A binder to this site on a methyltransferase from Oscillospiraceae faced a mixed chemical problem. Nonpolar side chains on the target's strands lay beside a glutamate and loops with exposed backbone. Covering nonpolar surface is generally favorable, but a polar group that loses its water needs a new partner. The structures and binding effects described here were all computed, not measured.

Target sequence: MHEESRDKIFVELFFPAGEKIYEARLPLDLRIHEITLLLSKLMEEIVPGSYKARGPAVLCDRKSGSIFSGVKTPRELGWKNGIQLLLL

Starting nanobody: QVQLQESGGGLVQAGGSLRLSCAASGQIDSNYLMGWFRQAPGKEREFVALILLRNGNAYYADSVQGRFTISRDNAETTVYLQMNSLKPEDTAVYYCAAKATRRSRSSGSGVYWGQGTQVTVSS

Residues are numbered sequentially along each chain, not by an antibody convention. At the start, the binder's framework lay against the target's V58, C60, G65, I67, L86 and L88, while its CDR2 loop gathered around target E19. Each variant was compared with the incumbent, the best design so far.

## Variant 1: R102->K

In the binder's CDR3, R102 only grazed target G49 and Y51. Replacing it with lysine made no appreciable difference to predicted affinity, and the edit was dropped. K102 brushed target S50 and Y51, and binder K99 gained contact with Y51. Both long cations probably sat too loosely to matter.

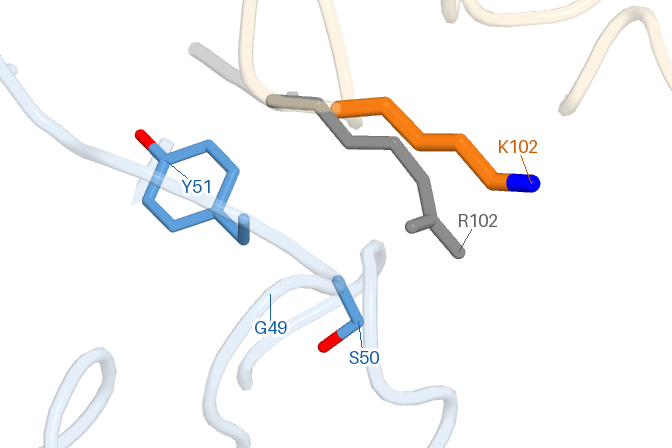
R102->K beside target G49, S50 and Y51, with the old side chain gray, the new one orange and target residues blue. Each close-up shows one of several predicted models, with close polar atoms joined by dashes; the text counts only contacts that most of the models share.

## Variant 2: S109->A

Binder S109, also in CDR3, skimmed the target's Y51, K52, R54 and G55. With alanine, predicted binding was about the same, so serine stayed. A109 lightly touched only target R54, suggesting that the hydroxyl contributed little in this design.

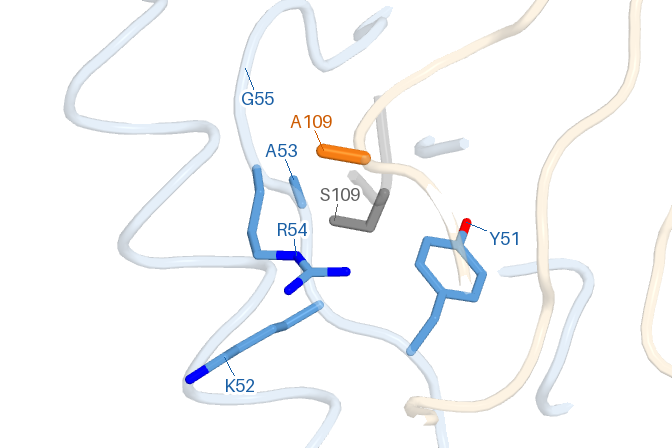
S109->A near the target stretch from Y51 to G55.

## Variant 3: R103->Y

The binder's R103, in CDR3, made glancing contact with target E44, G49 and Y51. Tyrosine was expected neither to help nor to hurt, and was not kept. Y103 rested against target G49, Y51 and K52, with a backbone hydrogen bond to G49. These added contacts do not explain the unchanged outcome.

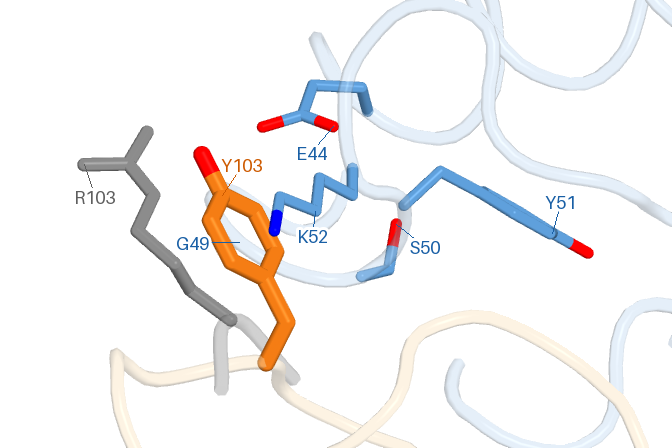
R103->Y with target E44, G49, Y51 and K52.

## Variant 4: L33->I

In CDR1, binder L33 leaned on target L88. Its isomer isoleucine was predicted to strengthen binding, and this variant became the incumbent.

I33 kept L88 and also reached target P16 and A17. Elsewhere in the binder, L50 gained target L88, K99 gained target Y51, and S109 hydrogen-bonded to the backbone of target G55, although L52 lost target P16. Branching nearer the backbone probably fitted this nonpolar patch better.

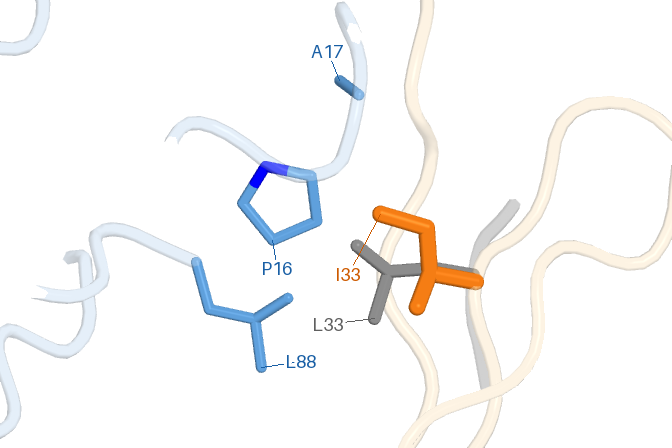
L33->I among target P16, A17 and L88.

## Variant 5: N57->L

Binder N57, in CDR2, lay against target E19 and hydrogen-bonded to it. The leucine variant was less likely to bind, by the model, and was discarded. L57 found no lasting contact, and the hydrogen bonds from binder Y59 to E19 and binder R45 to target I67 disappeared, despite some new CDR3 contacts. Leucine resembles asparagine in size but has no donor to offer a carboxylate, which likely explains the loss.

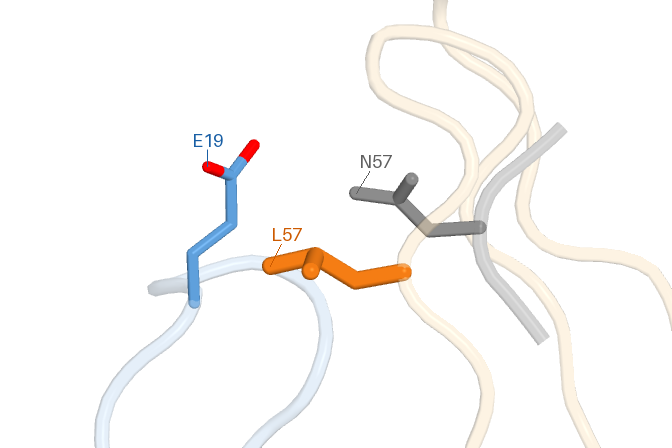
N57->L beside target E19.

## Variant 6: L52->P

The binder's L52, in CDR2, rested against target E19. Proline lowered predicted affinity sharply, so leucine remained. P52 had no persistent target contact. Binder N57 no longer nestled against E19, Y59 lost its hydrogen bond there, and I33 lost target A17. Proline restricts the backbone and lacks an amide hydrogen, so it may have distorted the loop as well as removing leucine's contact.

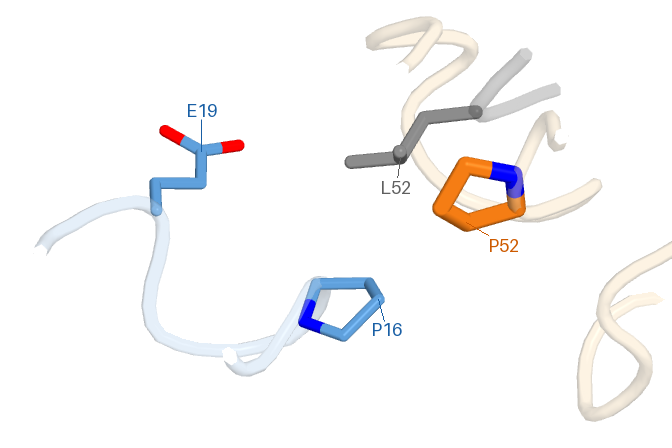
L52->P with target P16 and E19.

## Variant 7: Y59->D

Binder Y59, in CDR2, touched target F14 and hydrogen-bonded to target E19. Aspartate was expected to hurt, and was rejected. D59 still met F14 and formed a salt bridge with target R62, but neither it nor binder N57 now hydrogen-bonded to E19. The binder's R45 backbone bond to target I67 also went. The new ion pair apparently could not replace a residue that offered both an aromatic ring and a donor.

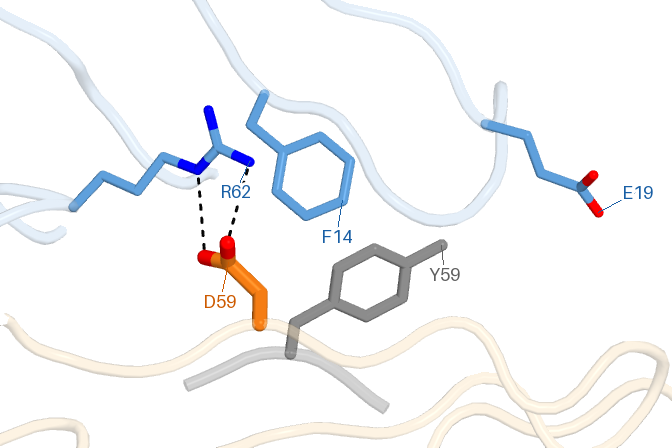
Y59->D with target F14, E19 and R62.

## Variant 8: I33->E

The binder's I33 bridged target P16, A17 and L88. Glutamate was predicted to weaken binding greatly and was not adopted. E33 traded that patch for a salt bridge with target R54, while binder F37, L50 and N57 lost their snug contacts with target C60, L86 and E19, respectively. A carboxylate is costly to bury and probably turned away from the nonpolar surface.

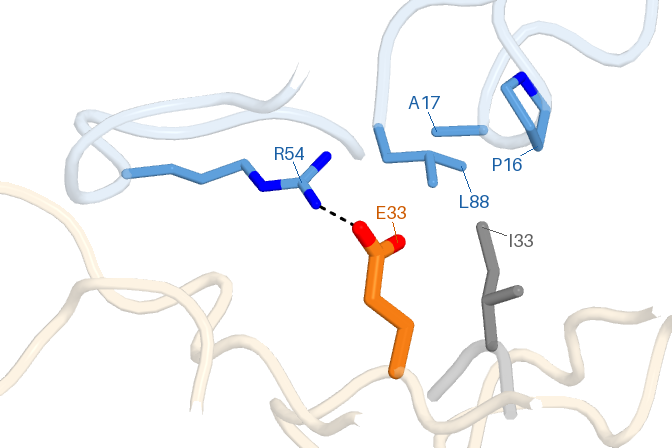
I33->E with target P16, A17, R54 and L88.

## Variant 9: V111->L

In CDR3, binder V111 sat against target V58 and L88. With leucine, predicted affinity was higher, and this variant took over as the incumbent.

L111 contacted target P56 instead, and binder K99 gained a hydrogen bond to the P56 backbone. Binder F37 lost target C60, and binder S109 lost its bond to target G55. Leucine's more distant branch may have let CDR3 settle against P56, outweighing those losses.

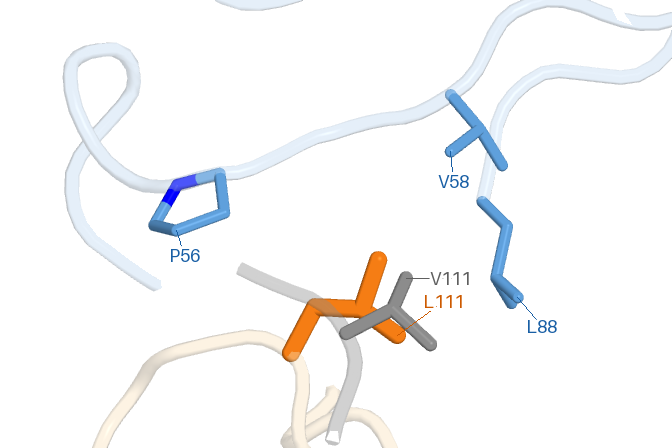
V111->L among target P56, V58 and L88.

## Variant 10: R102->K

Lysine was tried on the new incumbent, where binder R102 brushed target G49, S50 and Y51. Predicted binding was essentially unchanged, and arginine stayed. K102 grazed the same residues, again suggesting a peripheral position that accepted either cation.

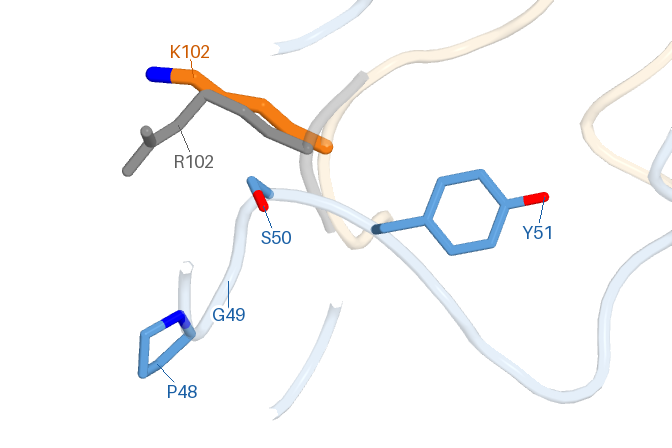
R102->K along the target loop from P48 to Y51.

## Variant 11: I33->S

Serine replaced binder I33, which covered target P16, A17 and L88. By the model, this variant was far less likely to bind, and it was set aside. S33 scarcely reached L88. Binder N57 and Y59 lost contacts with target E19, and binder K99 lost target Y51. A small polar residue presumably left the patch unfilled and the neighboring loops less well supported.

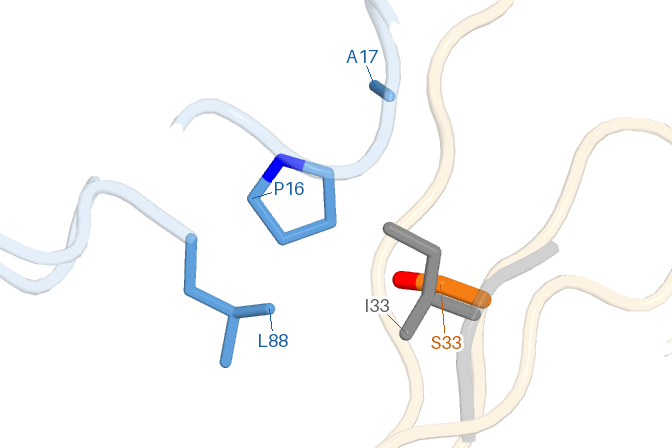
I33->S facing target P16, A17 and L88.

## Variant 12: I33->L

This edit restored the starting leucine in place of binder I33, which touched target P16, A17 and L88. It was expected to hurt, so isoleucine was retained. L33 met only L88, and binder L50 lost that residue, although binder L111 gained target V58. The isomers share size and nonpolar character, so shape was the likely difference.

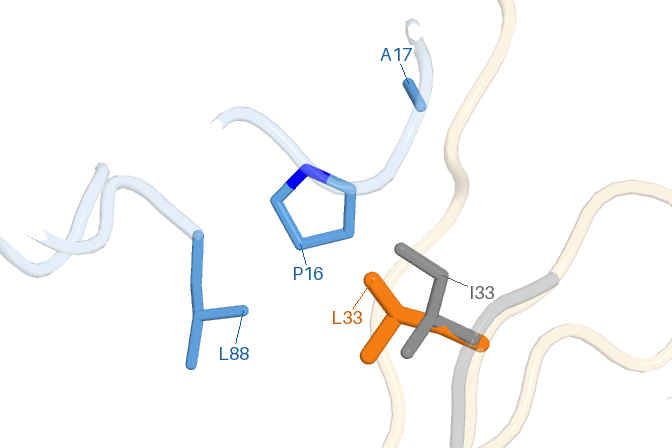
I33->L beside target P16, A17 and L88.

## Variant 13: D29->N

Binder D29, in CDR1, had no stable contact with the target. Asparagine left predicted affinity about level and was not carried forward. N29 likewise stayed clear, so the charge was probably too remote to matter.

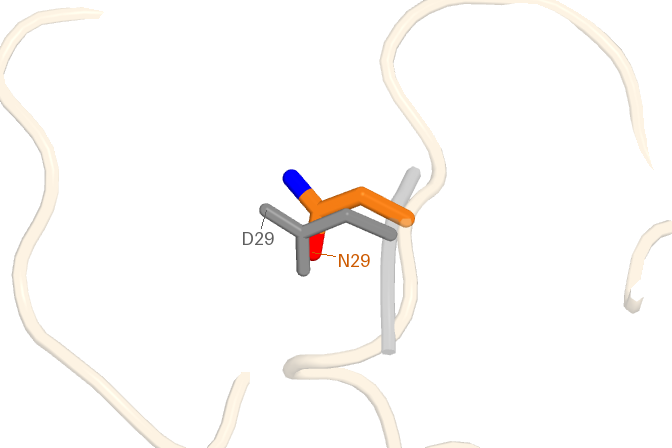
D29->N, with no target residue close enough to be drawn.

## Variant 14: L111->I

The binder's L111 lay against target P56. Isoleucine was predicted to weaken binding, and the incumbent stood. I111 contacted target V58 and L88, as valine had, and binder K99 lost its hydrogen bond to the P56 backbone. Valine and isoleucine both branch at the beta carbon, a shape that seemed to suit position 33 but not this one.

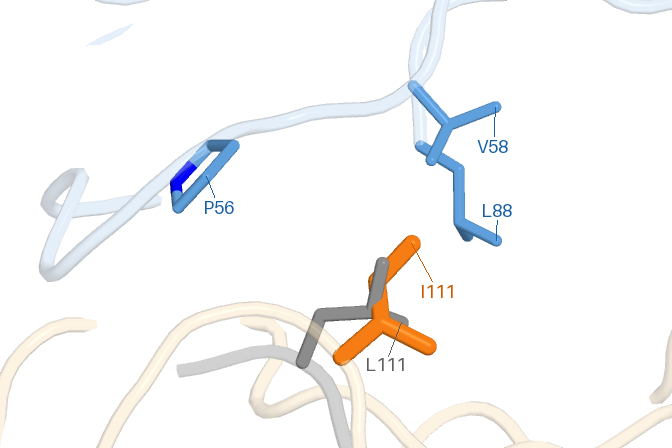
L111->I among target P56, V58 and L88.

## Variant 15: T101->V

In CDR3, binder T101 touched target A17. Predicted affinity was lower with valine, which was not kept. V101 preserved that contact, but the backbone hydrogen bond between binder R103 and target G49 was lost. Since the edit swapped a hydroxyl for a methyl group, the hydroxyl may have helped hold the loop's shape.

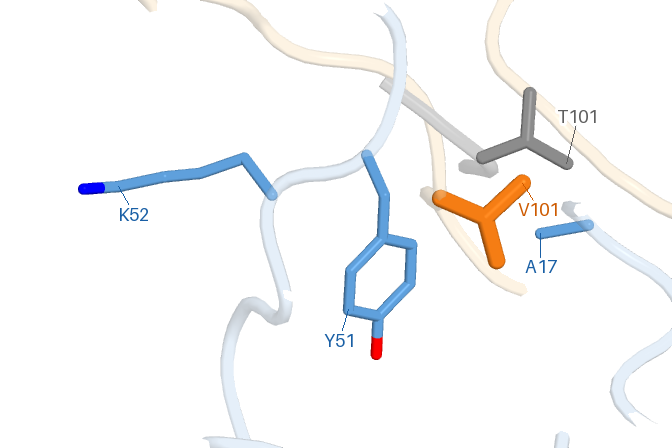
T101->V with target A17, Y51 and K52.

## Variant 16: N55->H

Binder N55, in CDR2, hydrogen-bonded to target E19. Histidine made binding less likely, by the model, so asparagine remained. H55 kept the bond, but binder R54 lost its salt bridge to E19, Y59 its hydrogen bond and N57 its close fit. The bulkier ring probably crowded the glutamate's other partners.

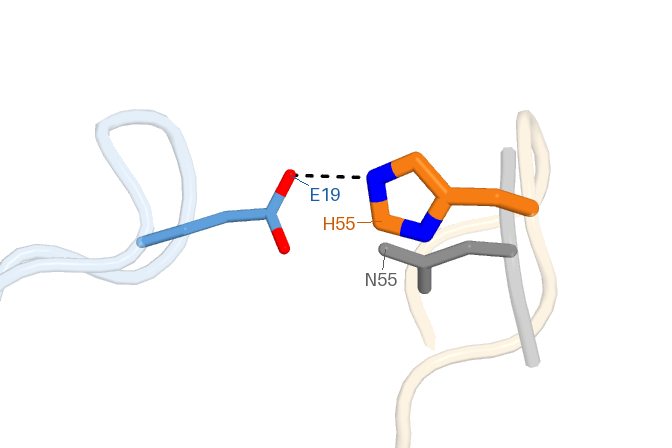
N55->H beside target E19.

## Variant 17: L52->D

Aspartate replaced binder L52, which lay against target E19. The edit was expected to hurt and was dropped. D52 put a negative charge beside E19, which lost its hydrogen bond from binder N57 but gained a salt bridge with binder R102. Binder I33 and L50 lost target A17 and P16, respectively. Repulsion probably compounded the loss of leucine's nonpolar contact.

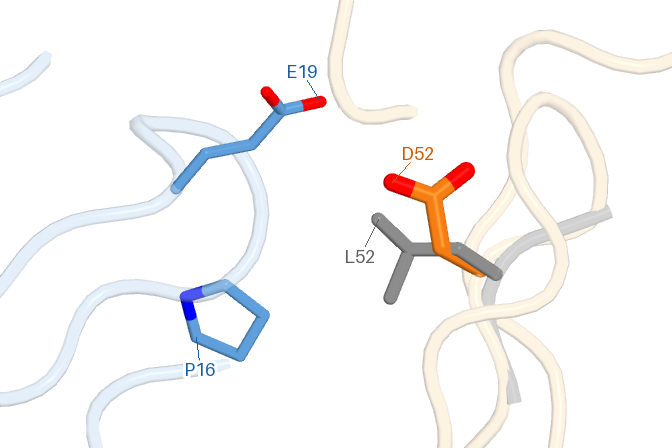
L52->D near target P16 and E19.

## The resulting design

The best design was variant 9, carrying L33->I + V111->L. Its predicted binding was much stronger than that of the starting nanobody, though confidence in the modelled interface was only moderate.

Final sequence: QVQLQESGGGLVQAGGSLRLSCAASGQIDSNYIMGWFRQAPGKEREFVALILLRNGNAYYADSVQGRFTISRDNAETTVYLQMNSLKPEDTAVYYCAAKATRRSRSSGSGLYWGQGTQVTVSS

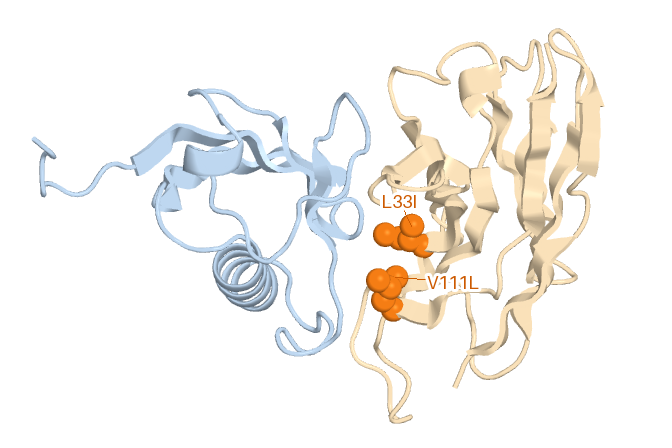
The final complex, with the target pale blue, the binder pale orange and the side chains changed by L33->I + V111->L as orange spheres.

## What the target wants

The predictions favored nonpolar side chains of particular shapes: isoleucine at binder position 33, spanning target P16, A17 and L88, and leucine at 111, against target P56. Binder F37, R45, F47, L50 and K99 supplied further nonpolar contact and hydrogen bonds to the target's backbone, but were never varied.

Around target E19, the predictions favored an intact CDR2 cluster: compact amides at binder positions 55 and 57, tyrosine at 59 and leucine at 52, alongside the untested salt bridge from binder R54. Threonine was preferred to valine at 101, whereas positions 29, 102, 103 and 109 tolerated the edits tried.

By the model, the things to avoid were small polar or acidic residues at 33, proline at 52, acids near target E19, a bulky ring at 55, loss of the donor at 57 and beta branching at 111. New salt bridges did not compensate when they came at the expense of the nonpolar patch or the network around E19.